The target, an archaeal HTH dtxR-type domain-containing protein (possibly a single domain of it): MRKAKDYLLTIYTLQRKYKVARVRDVANYLGLTKAAVTITVKGLVRRGLVKHERYSYIELTPQGESLAVPLYTSAQRLAAIFRELGMSSAIARSTAEYIVVSAPGNVLSQFLTALEAFKKGG

The starting binder, a nanobody of 115 residues: QVQLVESGGGLVQAGGSLRLSCAASGFTFSSYTMAWYRQAPGKEREWVAAITPGDSTPKYADSVKGRFTISRDNAKNTVYLQMNSLKPEDTAVYYCYVLIDDDYWGQGTQVTVSA

Folding the sequences together gives this model.
């Protein structure tokens, strides 16, 4: 479950930065082996969330992209707040991503709304 | 508890239309992508359409583009699938879907398109 969100967010992030997401790049980004990434990606292909071609790159399907975009947007919003609070860009990004993929249910949206309101008001 | 309840399925002649609804509860509906899947007899479940939160951007499988329209009403916690120009190959059980902390599926609603 959390694993799927991690992968969707990472694949989308890499596609935006480099136009493609390769198994090697996902593995490096997540701190995993290529073998572990390959196993998880097969599961995502079976669920219709990604395509993985013989050319060793991973592509989000339209359904995968529709799930990944809200995760990416939330991570960017949260990382921006953390940078304004004085966190380095690398730590702000990794912390924001961890929160976004780990947060249960409705917690993330309420958290972001509250943080943005507090920052503007306070 | 997360609940998704589909309705609006039925029997319709080819070329006809149906509108499916999915009433959602137990989560902040407006914060999540909602989707429709379908499963025809003897086939694997396949994605049909999705609609993002916020800007409500729709996406569609190639097989339904131009014929189906997904929409959402955040005030009613409901996602819709308007199905026009129906074909016999659209015959399937249609499922509402959301990814929150886990995958959540509705019970499904049968759509049958006769020649």
């Amino acid at each position: 479950m959390r694993k799927a969100k991690d992968y969707l967010l990472t694949i989308y992030t890499l596609q935006r930065k480099y136009k493609v997401a390769r198994v090697r790049d996902v593995a490096n980004y997540l701190g995993l082996t290529k073998a572990a990434v390959t196993i998880t990606v097969k599961g995502l292909v079976r669920r219709g969330l990604v395509k993985h071609e013989r050319y060793s790159y991973i592509e989000l399907t339209p359904q995968g992209e529709s799930l990944a975009v809200p995760l990416y947007t939330s991570a960017q919003r949260l990382a921006a707040i953390f940078r304004e609070l004085g966190m380095s860009s690398a730590i702000a990004r990794s912390t924001a991503e961890y929160i976004v993929v780990s947060a249960p249910g409705n917690v993330l949206s309420q958290f972001l709304t509250a943080l943005e309101a507090f920052k503007k008001g306070g | 508890q997360v609940q998704l309840v589909e309705s609006g399925g039925g029997l319709v002649q080819a070329g006809g239309s149906l509108r499916l609804s999915c009433a959602a509860s137990g989560f902040t509906f407006s914060s999540y992508t909602m989707a429709w899947y379908r499963q025809a007899p003897g086939k694997e479940r396949e994605w049909v359409a999705a609609i993002t939160p916020g800007d409500s951007t729709p996406k569609y499988a190639d097989s339904v583009k131009g014929r189906f329209t997904i929409s959402r009403d955040n005030a009613k916690n409901t996602v819709y699938l308007q199905m026009n120009s129906l074909k016999p190959e659209d015959t399937a059980v249609y499922y509402c879907y959301v990814l929150i902390d886990d995958d959540y599926w509705g019970q499904g609603t049968q759509v049958t398109v006769s020649a």

The site consisted mainly of a helical stretch of the target from P62 to P70 and a second patch around G105 and S109, with M1, K5 and R47 also involved. Numbering is sequential along each chain and follows no antibody scheme. The structures and verdicts here all come from prediction, and no affinity was measured.

In the starting nanobody, CDR1 residues S31 and Y32 hydrogen-bonded to the G105 patch. Binder T33, framework residues Y37 and W47, and CDR2 residues T52, P53 and K59 lay along the helical stretch. CDR3 reached target M1, K5 and L67, and its D103 formed a salt bridge with target R47. Each mutant was compared with the parent sequence, meaning the best design up to that point.

The first mutant, Y32E in CDR1, was predicted to diminish binding. The tyrosine had rested against target G105 and hydrogen-bonded to its backbone, whereas the glutamate mutant could not be placed on the target with confidence. Glycine leaves the main chain accessible to a flat ring, and a shorter, charged side chain probably could not use that surface.

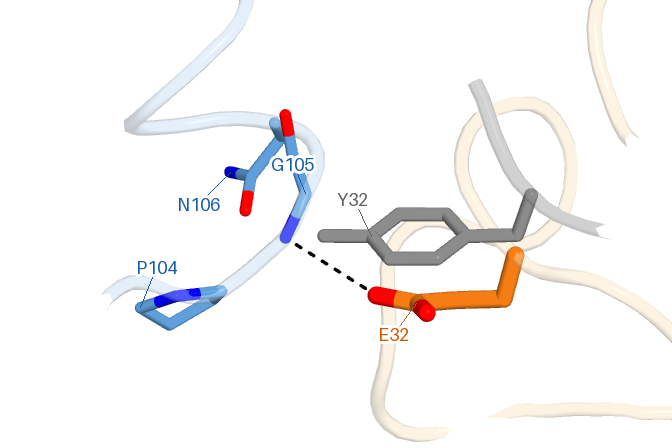
Y32E, with the old side chain in gray, the new one in orange, and target P104, G105 and N106 in blue. Each close-up shows one of several predicted models, with close polar atoms joined by dashes; the discussion ignores those that don't recur across predictions.

With Y97I in CDR3, the modelled interface deteriorated. Y97 had only grazed target R47 and L67, yet no reliable binding geometry emerged with isoleucine. Such light contacts do not explain the loss, though the ring may have supported the nanobody's own loop.

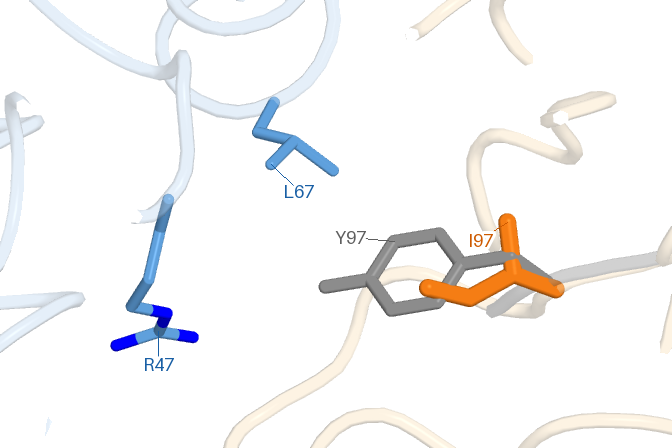
Y97I, laid onto the earlier design's pose, with target R47 and L67.

The Y32R mutant was expected to be a weaker binder. Tyrosine's hydrogen bond and packing at target G105 gave way to an uncertain placement of the whole nanobody. Arginine is long and can donate hydrogen bonds, but those properties were apparently not enough here.

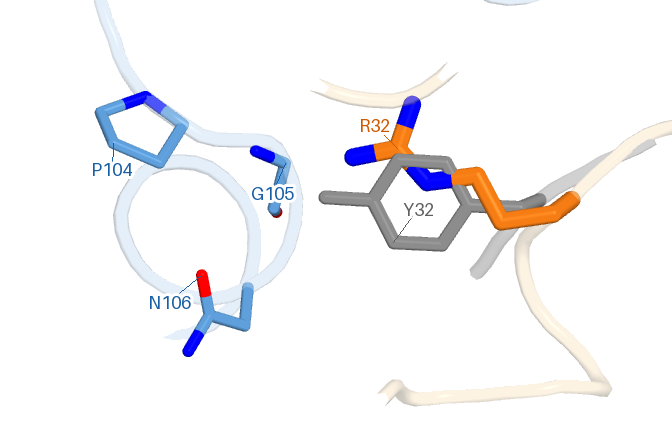
Y32R beside target P104, G105 and N106.

T28H, in CDR1, was predicted to boost binding. Threonine had only brushed target N106 and S109, while histidine settled against N106. The larger, polar ring plausibly bridged a gap to the asparagine amide. Elsewhere, binder L99 lost its packing against target M1, but the mutant still became the parent sequence.

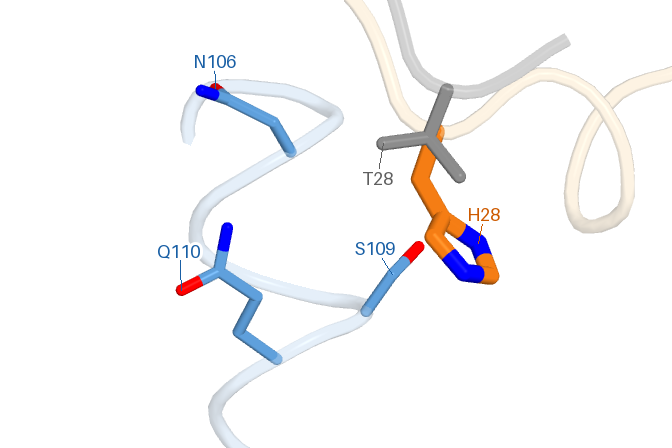
T28H with target N106, S109 and Q110.

At the same position, H28L was computed to be strongly unfavorable. Histidine had lain against target N106, and with leucine the complex could no longer be modelled confidently. Leucine offers similar bulk but cannot hydrogen-bond, which suggests that size alone did not satisfy this polar neighbor. H28 stayed.

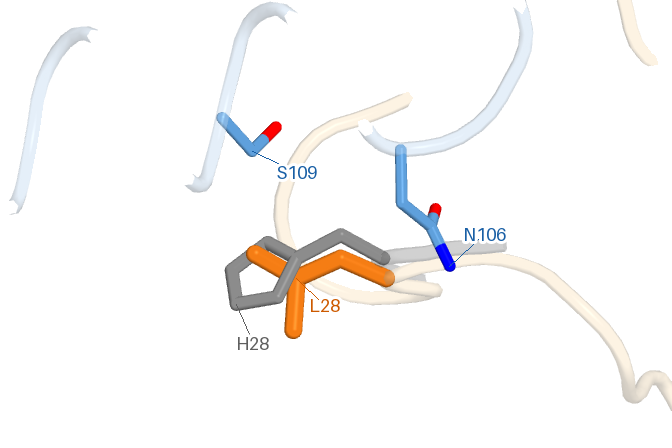
H28L near target N106 and S109.

The modelled interface improved with S31V in CDR1. In the parent sequence, serine's original hydrogen bond to target S109 had dwindled to a marginal contact. Valine packed against target G105 instead, probably because a compact, nonpolar side chain could cover the exposed backbone there. V31 was carried forward along with H28.

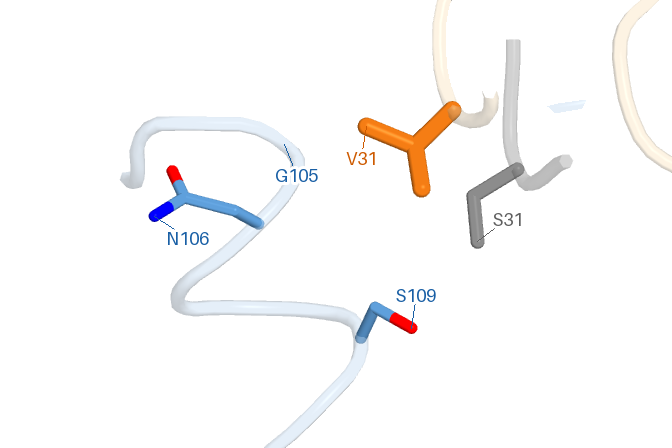
S31V with target G105, N106 and S109.

Y32N was predicted to diminish binding sharply. The ring that had covered target G105 and bonded to its backbone was gone, and no dependable complex was found. Asparagine can form hydrogen bonds, but it presumably lacked the reach and broad face of tyrosine.

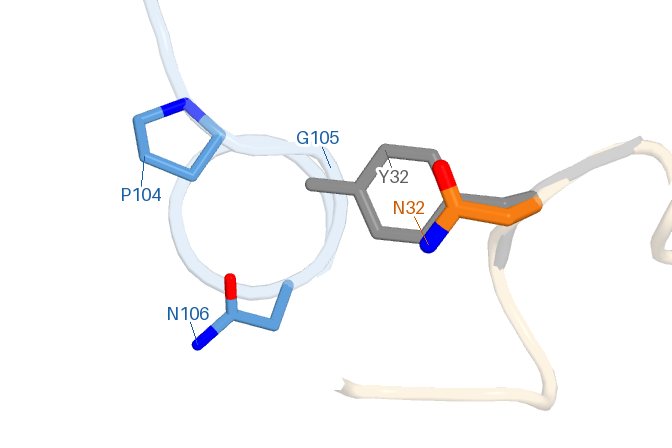
Y32N alongside target P104, G105 and N106.

The V31R mutant was expected to be a much weaker binder. Valine had fitted against target G105, whereas arginine left the docking uncertain. Since both serine and valine had been accommodated, a long, charged side chain may have been too much for the space.

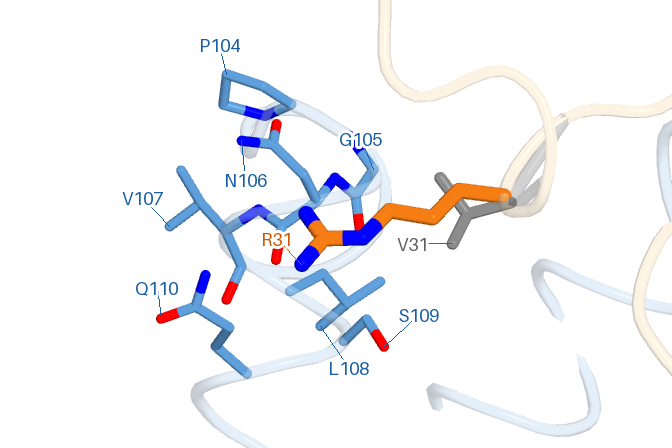
V31R, laid onto the earlier design's pose, with target residues P104 through Q110.

A35H, at the end of CDR1, made the modelled interface deteriorate severely. Alanine had scarcely met target Q63, and the histidine mutant had no well-defined placement. A residue with little contact need not have room to grow, and this ring may have crowded either the target helix or neighboring binder side chains.

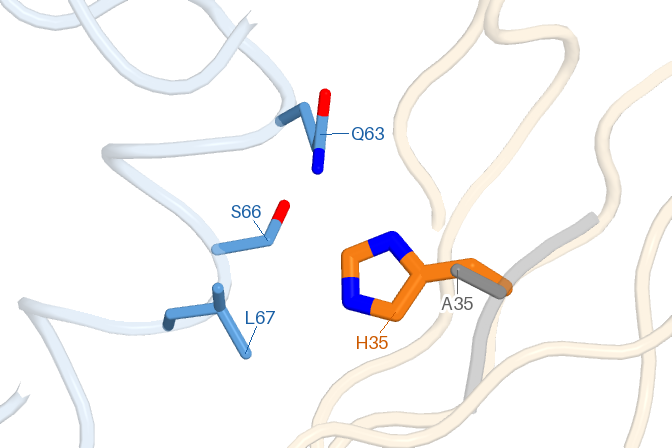
A35H near target Q63, S66 and L67.

The swap Y97T was computed to be highly unfavorable. In this parent sequence the tyrosine made only glancing contact with target R47 and Q63, yet threonine yielded no convincing complex. As with isoleucine, the contacts offer little explanation, and a structural role for the ring remains an inference.

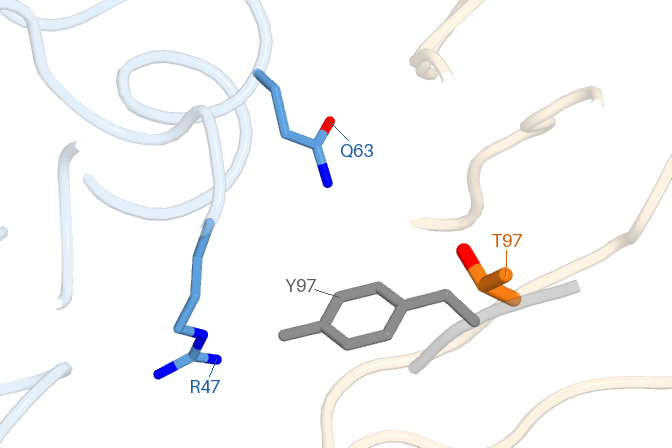
Y97T with target R47 and Q63.

H28D was predicted to diminish binding. Aspartate still packed against target N106, as histidine had, so a lost partner cannot account for the result. A small carboxylate may cover the asparagine less well than a ring does, and it costs more to strip of water.

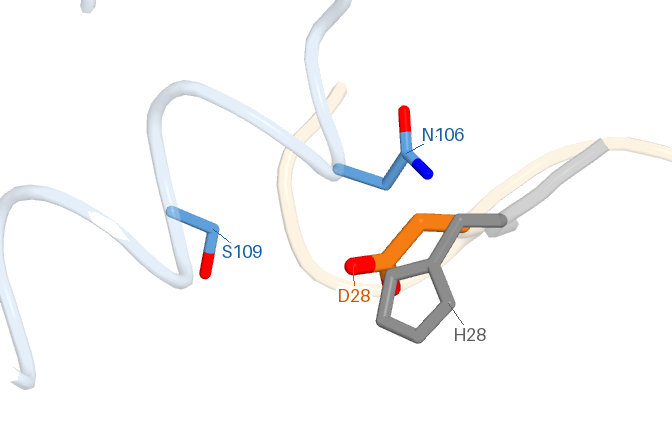
H28D beside target N106 and S109.

G54D, in CDR2, left predicted binding essentially unchanged. Neither glycine nor aspartate made a persistent contact with the target, so the added charge probably remained in solvent. The parent sequence kept G54.

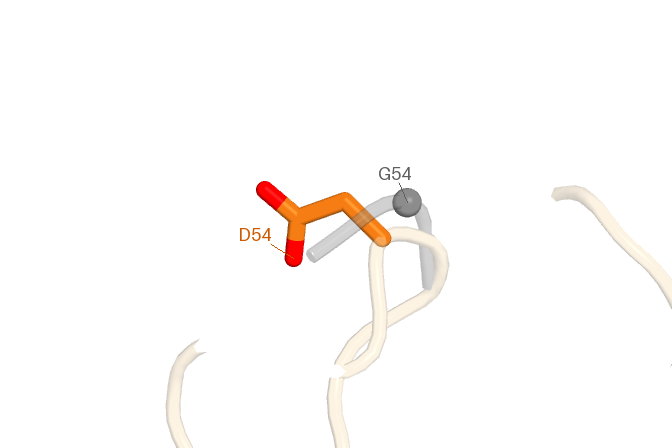
G54D, with no target residue close enough to be drawn.

The Y32F mutant was expected to be a far weaker binder. Tyrosine had both packed against target G105 and hydrogen-bonded to its backbone, and with phenylalanine the binding mode became uncertain. This swap removed only the hydroxyl, making it the cleanest evidence that the hydrogen bond probably mattered and that a ring alone was insufficient.

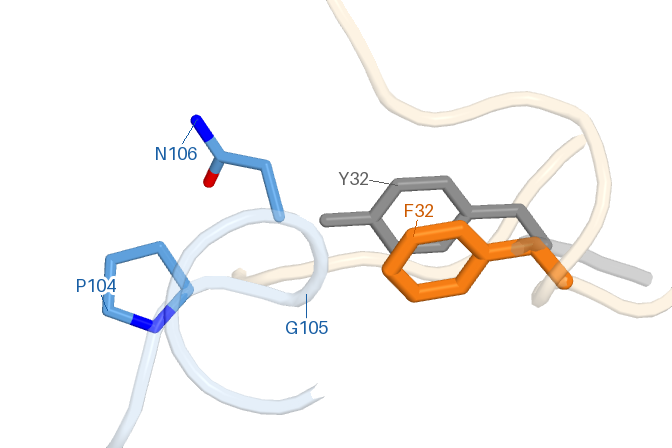
Y32F with target P104, G105 and N106.

With T33Y in CDR1, the modelled interface deteriorated greatly. Threonine had nestled against target S66 and L67 while hydrogen-bonding to the S66 backbone. The tyrosine mutant could not be docked reliably. Its hydroxyl lies much farther from the main chain, and its ring likely did not fit so close to the helix.

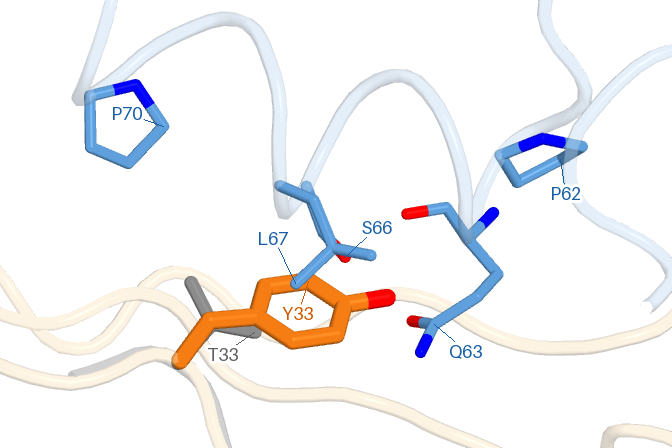
T33Y, laid onto the earlier design's pose, with target P62, Q63, S66, L67 and P70.

Y32I was computed to be very unfavorable. In place of tyrosine's hold on target G105, there was no trustworthy arrangement of the two proteins. Isoleucine has neither a flat face nor a hydroxyl, so hydrophobic bulk seemed a poor substitute.

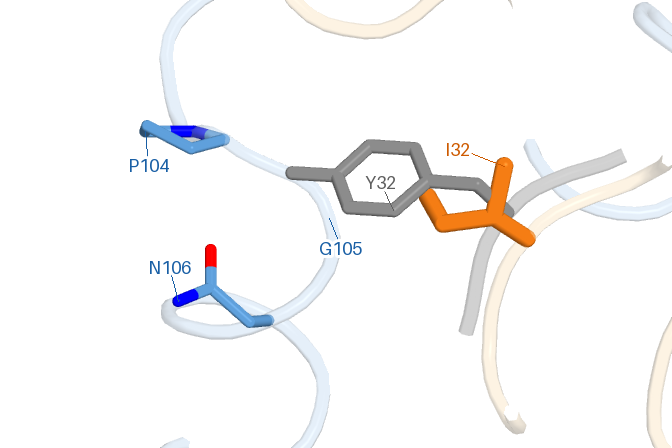
Y32I near target P104, G105 and N106.

In CDR3, D101F was predicted to diminish binding. Aspartate had only skimmed target M1 and R2, while phenylalanine packed against target P104. Aromatic rings often pair well with proline, so the contacts do not explain the decline. The new packing may have come at a cost to loop shape or solvation.

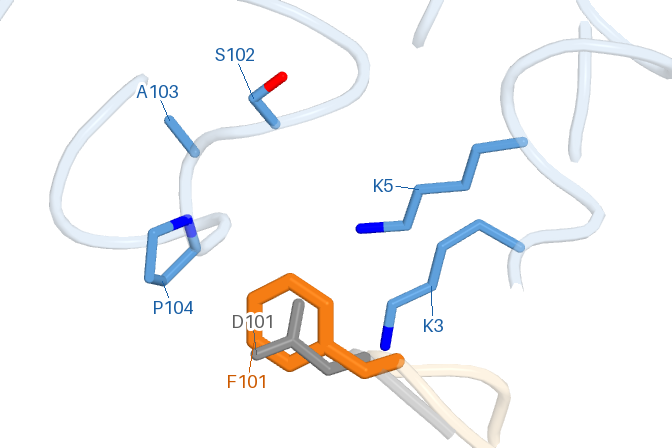
D101F with target K3, K5, S102, A103 and P104.

Y32S caused a steep deterioration of the modelled interface. Without the tyrosine that had engaged target G105, the nanobody found no clear position. Serine retains a hydroxyl, but probably holds it too close to its own main chain to reach the target backbone.

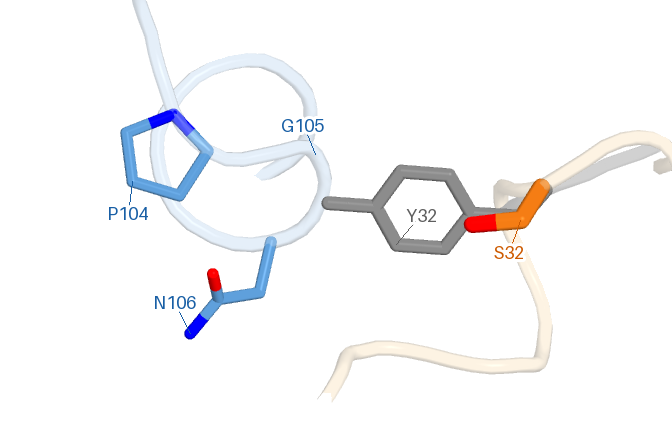
Y32S beside target P104, G105 and N106.

K59Y, in CDR2, was predicted to boost binding greatly. Lysine had packed against target P62 and formed a salt bridge with E65. Tyrosine gave up the charge pair and lay across target P62, E65 and S66. An exposed salt bridge often contributes little because water competes for both charges, so broader coverage of the helix was plausibly worth more. Y59 joined H28 and V31 in the parent sequence.

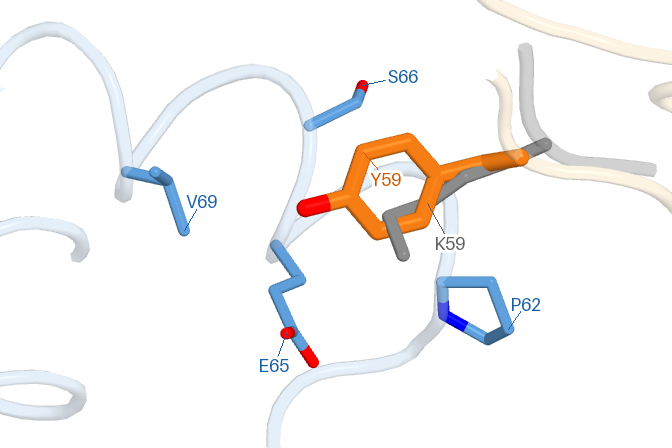
K59Y with target P62, E65, S66 and V69.

The CDR3 swap D102N was computed to be about neutral. Aspartate had only a faint contact with target M1 in this parent sequence, and asparagine had no lasting contact. The charge appeared to matter little, and the swap was not kept.

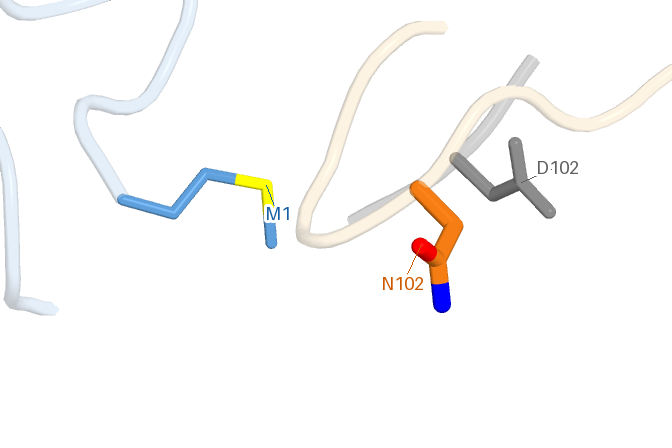
D102N near target M1.

The best design overall combined T28H, S31V and K59Y: QVQLVESGGGLVQAGGSLRLSCAASGFHFSVYTMAWYRQAPGKEREWVAAITPGDSTPYYADSVKGRFTISRDNAKNTVYLQMNSLKPEDTAVYYCYVLIDDDYWGQGTQVTVSA

It was expected to be a much stronger binder than the starting nanobody, although its interface was predicted with only moderate confidence.

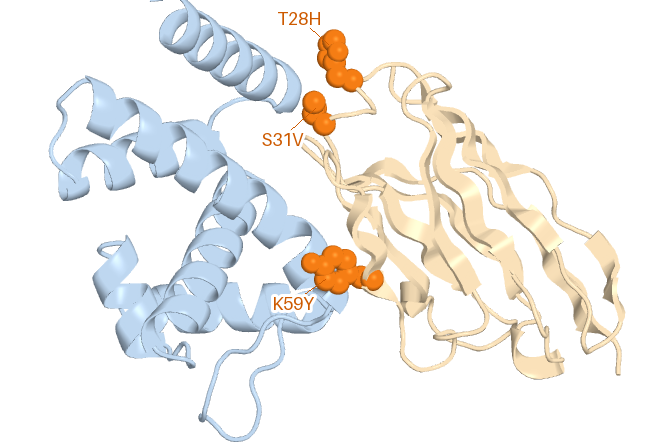
The whole final complex, with the target in pale blue, the binder in pale orange, and the side chains that differ from the start as orange spheres.

At the target's G105 patch, the predictions favor a closely fitted CDR1. Binder position 32 called for tyrosine, apparently for both ring and hydroxyl, since every replacement tried fared worse. Position 31 did best with a compact valine against target G105. Position 28 preferred histidine, which in the final model both packed against target N106 and hydrogen-bonded to it.

Along the target helix from P62 to P70, they favor a small hydrogen-bonding threonine at binder position 33 and a broad tyrosine at 59, even at the price of a salt bridge. Binder W47, T52, P53 and L99 supplied further packing, and D103 paired with target R47, though none of these was varied. The predictions argue against bulky replacements at binder positions 31, 33 and 35, leucine or aspartate at 28, phenylalanine at 101, and trading Y97 for a smaller branched residue. Changing the charge at binder positions 54 and 102 brought no predicted gain.